# Nanobody swaps against a ribosome-associated heat shock protein

The target is the Synergistales ribosome-associated heat shock protein implicated in recycling of the 50S subunit.

Target sequence, possibly a single domain: MRLDKYLKLSCLVKRRSVAAEMIDAGAVRLNGRPVKPASDVSDGDIVSVAFPFRLVEARVISSDERALRRGEPAAEIVAERRLDPEKNPWDDQAESLQGGHK

Starting nanobody, numbered sequentially along the chain: QVQLVETGGGLVQPGGSLRLSCTASGFTFDDYAMNWVRQAPGKGLEWLSGIDDDGSNTYYADSVKGRFTISRDNAKNTLYLQMNSLQPDDTAVYFCAKDVLGGFYLTPGNPHIIWGQGTQVTVSS

A model of the two together, with the target as the first chain:
Amino acid sequence: MRLDKYLKLSCLVKRRSVAAEMIDAGAVRLNGRPVKPASDVSDGDIVSVAFPFRLVEARVISSDERALRRGEPAAEIVAERRLDPEKNPWDDQAESLQGGHK
Amino acid sequence: QVQLVETGGGLVQPGGSLRLSCTASGFTFDDYAMNWVRQAPGKGLEWLSGIDDDGSNTYYADSVKGRFTISRDNAKNTLYLQMNSLQPDDTAVYFCAKDVLGGFYLTPGNPHIIWGQGTQVTVSS
């Protein structure tokens, strides 16, 4: 399933066009990596969404469109934290990776 | 066409109050978080306050917490900033910004951030 469609069908984002805008701006990562709106989502993936004031990380439970349209669970929230508006929302992961070399 | 227009700036004495307004057009206002930022003379942009798309949560920089109040009226496509206890250091151009992103992305070069023209606030004796 396309990532922008998944974000909308999972109700993580209200509109697919807003989801596409967030992805294009770099506010969404898939398994820790930058992505495009057309990137494919699979069950077990970790989707990280930097909303304006919080970051939410979710495990993909189902990427099946029929199941999601029936209201079956799409995502499990695995982390949520408040964002400092002046700090890079990805610094903890990026700096951890850099610091992990030591 | 997407547009943000700030109004309500002016000259005020120290300790005074102003209410800024930001009127939005050309997009679905209630889909987006909104922010107030300011730029003092010769300084960079300073984020002041943010509000969620439905107004359920508000956020403030420490420098304005307790003095400024952000609010929105989604029926009128309007964002507000009530500024109390103004001091000379609050002198700046004040901008509203449409935000679909985390606050880190509130930079002048980001094509996904829409800024208004700004309104001047001057706090002086």
């Amino acid at each position: 399933m396309r990532l922008d469609k998944y974000l909308k069908l999972s109700c993580l984002v209200k509109r697919r066009s807003v989801a596409a805008e967030m992805i294009d701006a770099g506010a969404v990562r898939l398994n820790g990596r930058p992505v495009k709106p057309a990137s494919d989502v699979s069950d077990g993936d970790i989707v990280s969404v930097a909303f304006p004031f919080r970051l939410v990380e979710a495990r993909v439970i189902s990427s099946d469109e029929r199941a999601l349209r029936r209201g079956e669970p799409a995502a499990e929230i695995v982390a949520e934290r408040r964002l400092d508006p002046e700090k890079n929302p990805w610094d903890d992961q990026a700096e951890s990776l850099q610091g992990g070399h030591k | 066409q997407v547009q943000l227009v700030e109004t309500g700036g002016g000259l005020v004495q120290p300790g005074g109050s102003l209410r800024l307004s930001c009127t939005a057009s050309g997009f679905t206002f209630d889909d987006y978080a909104m922010n107030w930022v300011r730029q003092a003379p010769g300084k960079g942009l300073e984020w002041l306050s943010g509000i969620d798309d439905d107004g359920s949560n508000t956020y403030y920089a420490d420098s304005v917490k307790g003095r400024f109040t952000i609010s929105r009226d989604n029926a009128k496509n309007t964002l507000y900033l009530q500024m109390n206890s103004l001091q000379p250091d609050d002198t700046a151009v004040y901008f509203c910004a449409k935000d679909v992103l985390g606050g880190f992305y509130l930079t002048p070069g980001n094509p996904h951030i829409i800024w208004g023209q700004g309104t001047q606030v001057t706090v002086s004796s």

All structures and binding effects described here are computed predictions rather than measurements.

## 1. D99I+V100Y

How does the starting nanobody, the first baseline, respond to D99I+V100Y in CDR3?

The mutant ranks lower. Originally, binder Asp99 rests against target Pro52, and binder Val100 against target Glu21. Neither new residue can be placed reliably, so contacts cannot explain the drop.

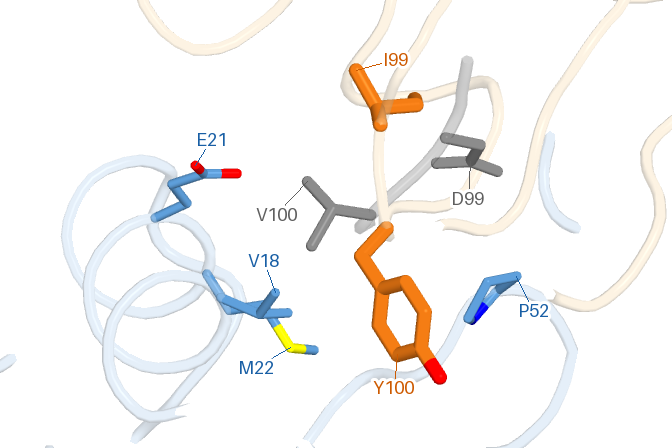
V100Y and D99I, with old side chains gray, new ones orange, and target Val18, Glu21, Met22 and Pro52 blue. Here and below, any dashes link polar atoms that lie close in one sampled model; the text goes by what most predictions agree on, which may be fewer bonds.

## 2. D99T

What does the CDR3 swap D99T do alone?

It ranks higher and becomes the baseline. Binder Thr99 only grazes target Pro52, where aspartate sits more closely. The benefit may therefore come from removing a charge beside a nonpolar ring.

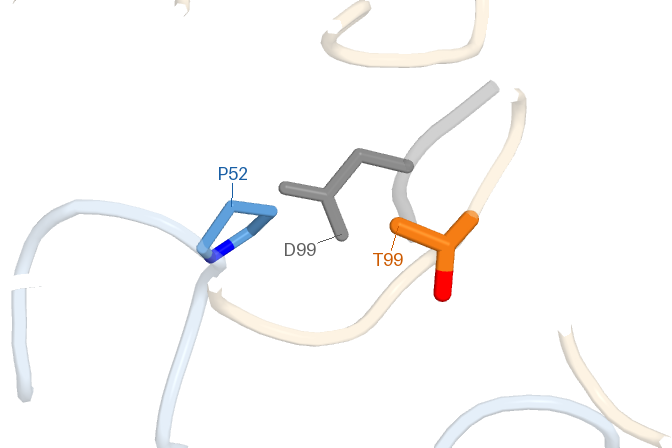
D99T beside target Pro52.

## 3. D52Q+G103F

What happens with D52Q+G103F, in CDR2 and CDR3 respectively?

This pair ranks lower. Binder position 52 trades a faint contact with target Phe53 for one with Arg54. Binder Phe103 keeps glycine's backbone hydrogen bond to target Pro85 and adds packing there, while binder Asp31 and Tyr32 reach target Val18. These gains leave the decline unexplained.

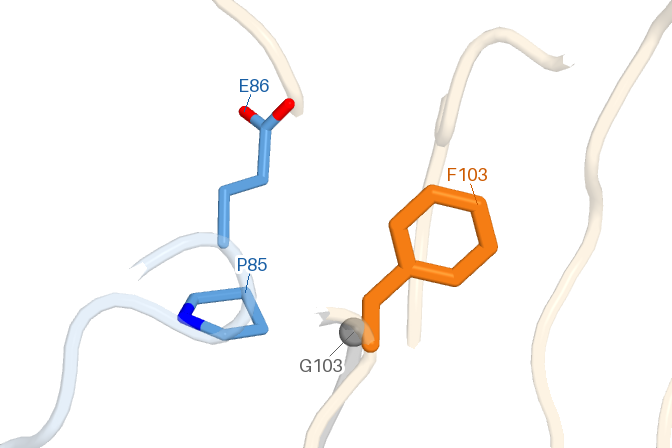
G103F with target Pro85 and Glu86.

## 4. T99I+H112N

Where does T99I+H112N, both in CDR3, place the design?

It ranks lower than the baseline. Binder Ile99, like threonine, hardly meets target Pro52. Binder Asn112 retains target Ala25 but loses Asp24, an acid that may suit histidine better. The binder also loses its Val100 contact with target Met22 and its Gly103 backbone bond to target Pro85. Neither swap can be blamed alone.

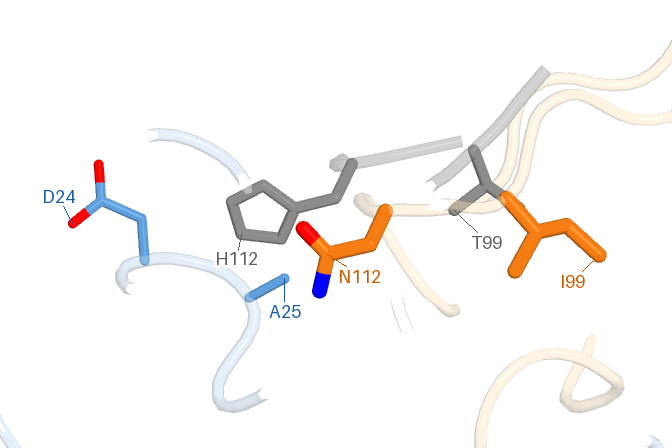
H112N and T99I with target Asp24 and Ala25.

## 5. G103I

Does adding a branched side chain to CDR3 with G103I matter?

The ranking is essentially unchanged, and the baseline stays. Binder Ile103 lies against target Pro85 but lacks glycine's backbone hydrogen bond to it, plausibly an even trade.

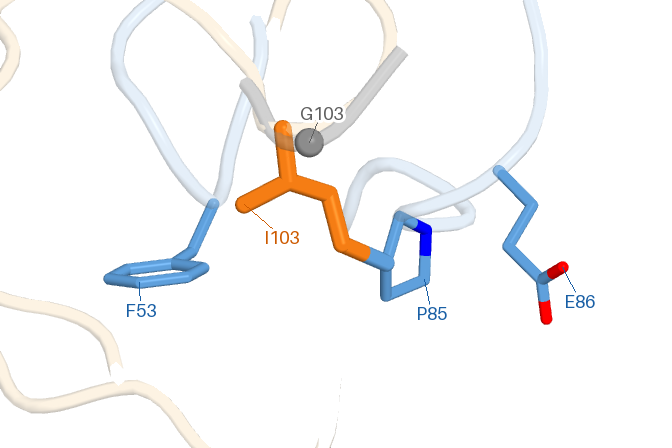
G103I with target Phe53, Pro85 and Glu86.

## 6. V100R

How does V100R, which puts a positive charge in CDR3, fare?

It ranks lower. Binder Val100 touches target Glu21 and Met22, whereas arginine forms a salt bridge with Glu21, meets Val18 and approaches positively charged Arg15. Binder Lys98 loses its own bridge to Glu21. Repulsion and a merely transferred bridge may outweigh new backbone bonds from binder Gly102 to target Ala50 and Phe51.

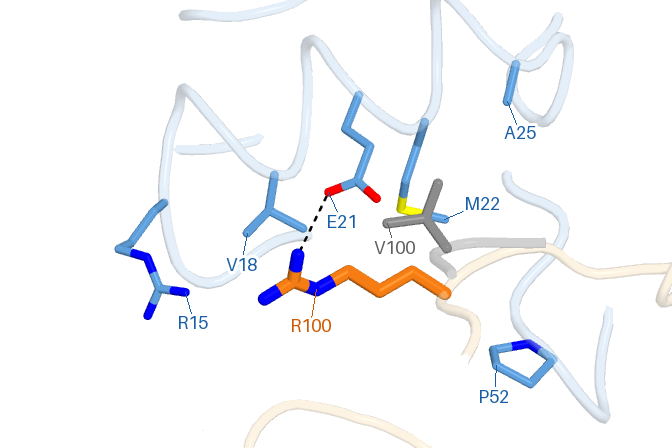
V100R among target residues including Arg15, Val18, Glu21 and Met22.

## 7. K98P

What follows from K98P at the base of CDR3?

The mutant ranks far lower. Binder Lys98 forms a salt bridge with target Glu21, while proline makes no lasting contact. Binder Phe104 and His112 also lose target Glu86 and Asp24 respectively, suggesting that proline disturbs the loop as well as removing the charge.

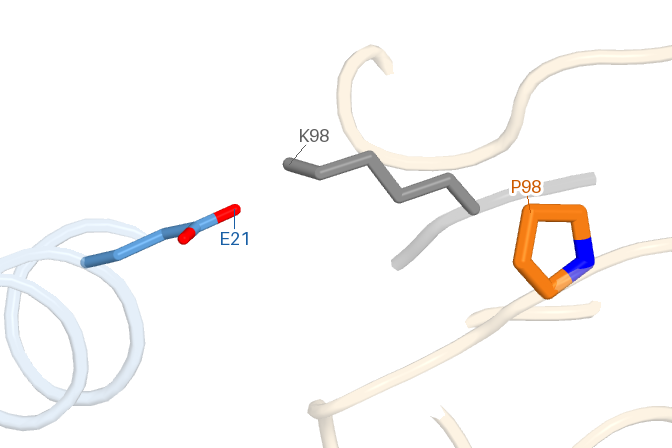
K98P with target Glu21.

## 8. L101F+G103I

How does the CDR3 combination L101F+G103I compare?

It ranks higher, and both swaps join the baseline. Binder Leu101 contacts target Ala25, but the broader phenylalanine ring also covers Gly26, Ala27, Ala50 and Pro89, a largely nonpolar patch. Binder Ile103 now keeps the backbone bond to target Pro85 while resting on Pro85 and Glu86. Since G103I alone is neutral, Phe101 probably drives the gain, perhaps in cooperation with Ile103.

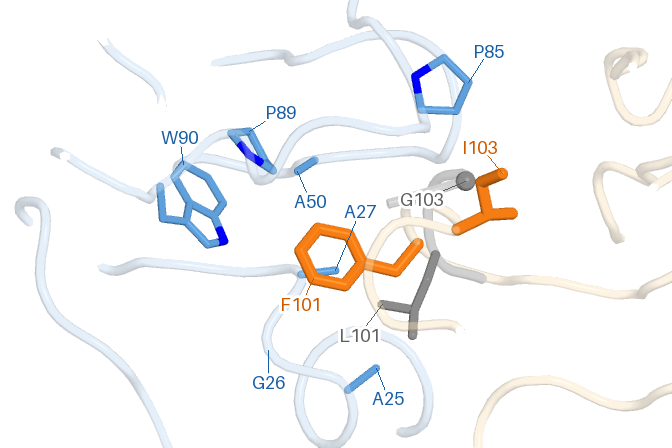
L101F and G103I with target residues including Ala25, Gly26, Ala27, Ala50, Pro85 and Pro89.

## 9. V100F+F104N

What if V100F+F104N adds one ring to CDR3 and removes another?

The design ranks far lower. Binder Phe104 hydrogen-bonds to the backbone of target Pro85 and lies along Glu86 through Pro89, whereas asparagine merely brushes Pro85. Binder Phe100 adds target Val18 to valine's contacts, but binder Tyr32 loses its packing against Val18 and Glu21. Both lost coverage and crowding may contribute.

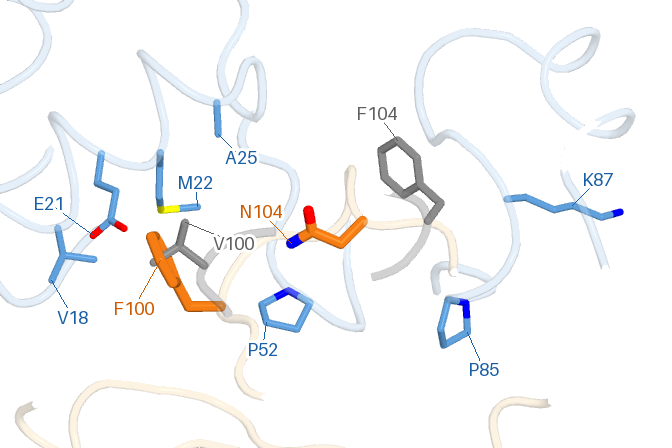
V100F and F104N with target residues including Val18, Glu21, Met22, Pro85 and Lys87.

## 10. D54S

Does removing a CDR2 charge with D54S change anything?

The mutant ranks about level with the baseline and is not kept. Neither aspartate nor serine contacts the target consistently, which probably explains the indifference.

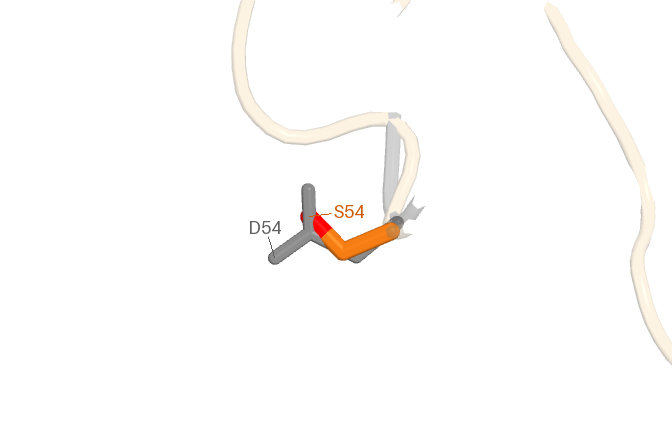
D54S, with no target residue near enough to draw.

## 11. Y32W+G102T

What is the effect of Y32W+G102T, in CDR1 and CDR3?

Together they rank lower. Binder Trp32 still touches target Val18 and Glu21 but lacks tyrosine's hydrogen bond to Glu21. Binder Thr102 bonds to the backbone of target Pro85 and meets Pro89, improving on glycine's faint contacts. The lost bond may dominate, though the swaps are not separated.

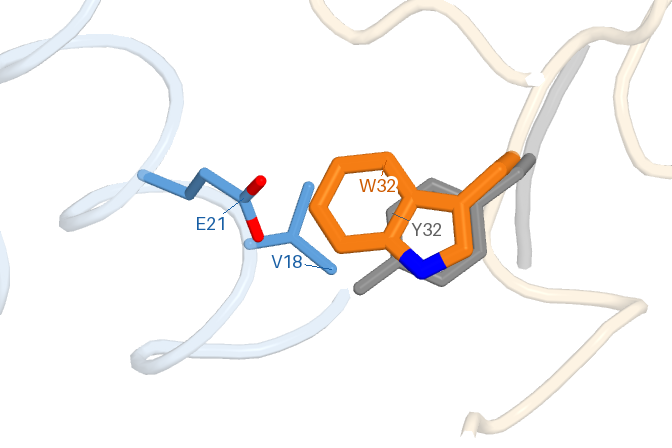
Y32W with target Val18 and Glu21.

## 12. I51G+F104Q

How does I51G+F104Q, spanning CDR2 and CDR3, turn out?

A lower rank results. Binder position 51 only skims target Phe53 either way. Binder Gln104 still follows target Glu86 through Asn88 and bonds to the Lys87 backbone, but loses Pro89 and the Pro85 bond. A ring may suit this proline-flanked stretch better, although glycine could also loosen CDR2.

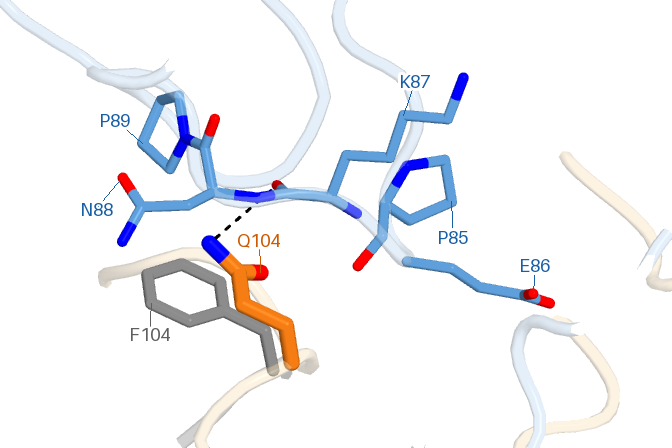
F104Q along target Pro85 through Pro89.

## 13. Y59A+F104L

What happens when Y59A+F104L puts aliphatic side chains in CDR2 and CDR3?

The mutant ranks lower. Binder Ala59 keeps tyrosine's partner, target Phe53, and adds Pro85. Binder Leu104 retains only target Lys87 from phenylalanine's footprint. Hydrophobicity alone seems insufficient at 104, though Y59A may share responsibility.

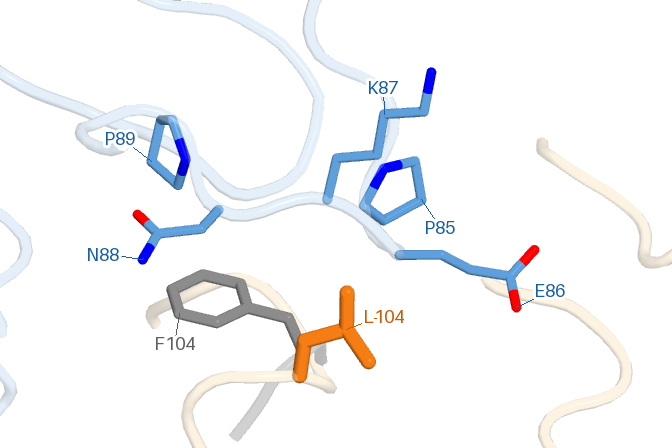
F104L along target Pro85 through Pro89.

## 14. Y105G+L106A

Where does trimming CDR3 with Y105G+L106A lead?

This mutant ranks higher and becomes the baseline. Binder Tyr105 by now only grazes target Ala25 and Asn88, and glycine makes no persistent contact. Nor does either residue at binder position 106. Contacts do not explain the gain, though shedding unused bulk might help the loop settle.

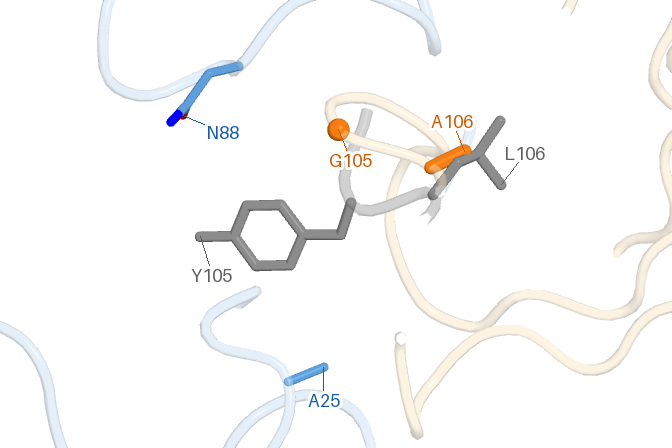
Y105G and L106A with target Ala25 and Asn88.

## 15. D31Y+G50I

How do the larger side chains of D31Y+G50I fare in CDR1 and CDR2?

They rank far lower. Binder Asp31 forms salt bridges with target Lys14 and Arg15, while tyrosine offers only packing against Arg15 and Val18. Binder Ile50 presses on target Phe53 and Pro85, where glycine hardly reaches Phe53, but binder Phe101 loses target Gly26, Ala50 and Pro89. Lost charge pairing and a shifted fit are both plausible causes.

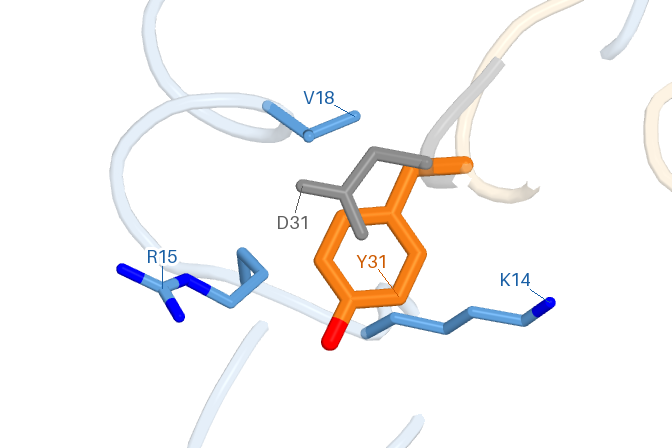
D31Y with target Lys14, Arg15 and Val18.

## 16. Y32F+I51F

What about Y32F+I51F, placing phenylalanine in CDR1 and CDR2?

The pair ranks lower. Without the hydroxyl, binder Phe32 keeps target Val18 but loses both packing and hydrogen bonding with Glu21. Binder position 51 still scarcely meets target Phe53. This again points to the hydroxyl without isolating it.

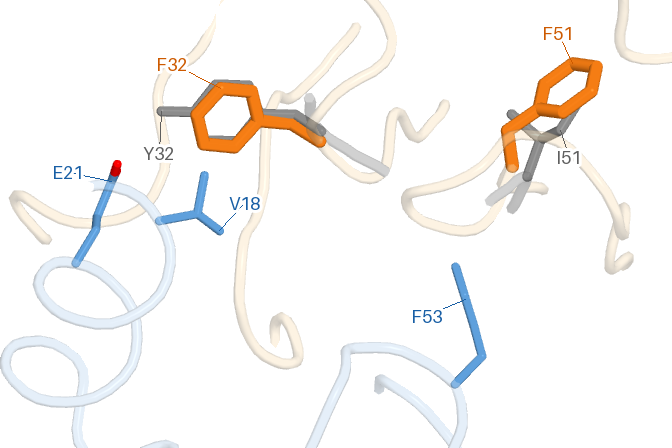
Y32F and I51F with target Val18, Glu21 and Phe53.

## 17. V100L

How does the conservative CDR3 swap V100L compare?

Leucine ranks lower. It touches target Glu21 and Met22 just as valine does, but binder Tyr32 loses target Val18. The longer side chain may displace its neighbor.

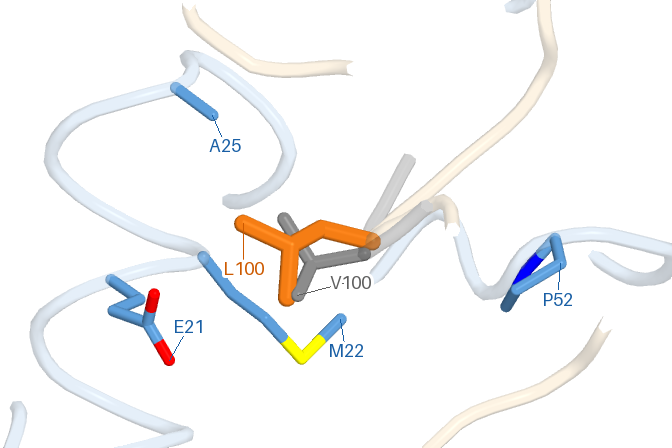
V100L with target Glu21, Met22, Ala25 and Pro52.

## What the target wants

The best design carries D99T+L101F+G103I+Y105G+L106A. It ranks far higher than the start, and its interface is predicted with confidence.

Final sequence: QVQLVETGGGLVQPGGSLRLSCTASGFTFDDYAMNWVRQAPGKGLEWLSGIDDDGSNTYYADSVKGRFTISRDNAKNTLYLQMNSLQPDDTAVYFCAKTVFGIFGATPGNPHIIWGQGTQVTVSS

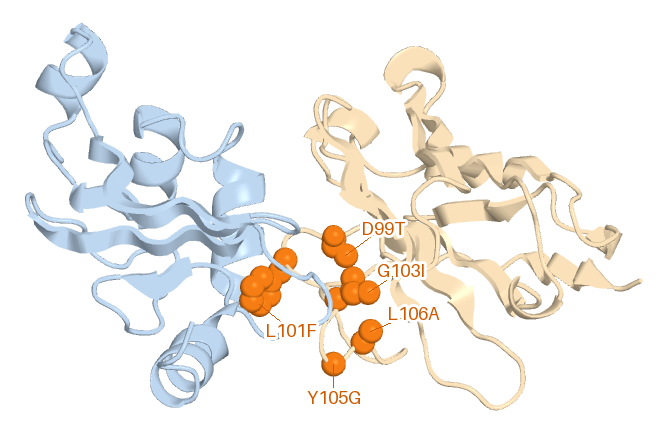
The whole final complex, with the target pale blue, the binder pale orange and side chains that differ from the start as orange spheres.

The predictions favor polar complementarity in CDR1: acidic Asp31 facing target Lys14 and Arg15, and Tyr32 offering a hydroxyl to target Glu21. In CDR3 they favor aromatic rings, with Phe101 over the target patch around Ala25 and Phe104 along target Pro85 through Pro89. Binder Ile103 and Phe104 both bond to the Pro85 backbone. Binder Trp47 and Tyr59 cover target Phe53, while binder His112 meets target Asp24 and Ala25.

Compact residues are preferred elsewhere in the binder: threonine at 99, valine at 100, and glycine with alanine at 105 and 106. Lys98 is strongly favored over proline, although its salt bridge is not among the final interface's contacts.

The predictions argue against enlarging Val100 or replacing Asp31, Tyr32 or Phe104, though the evidence for those three comes from paired swaps. They also caution against pursuing extra contacts at the expense of established ones.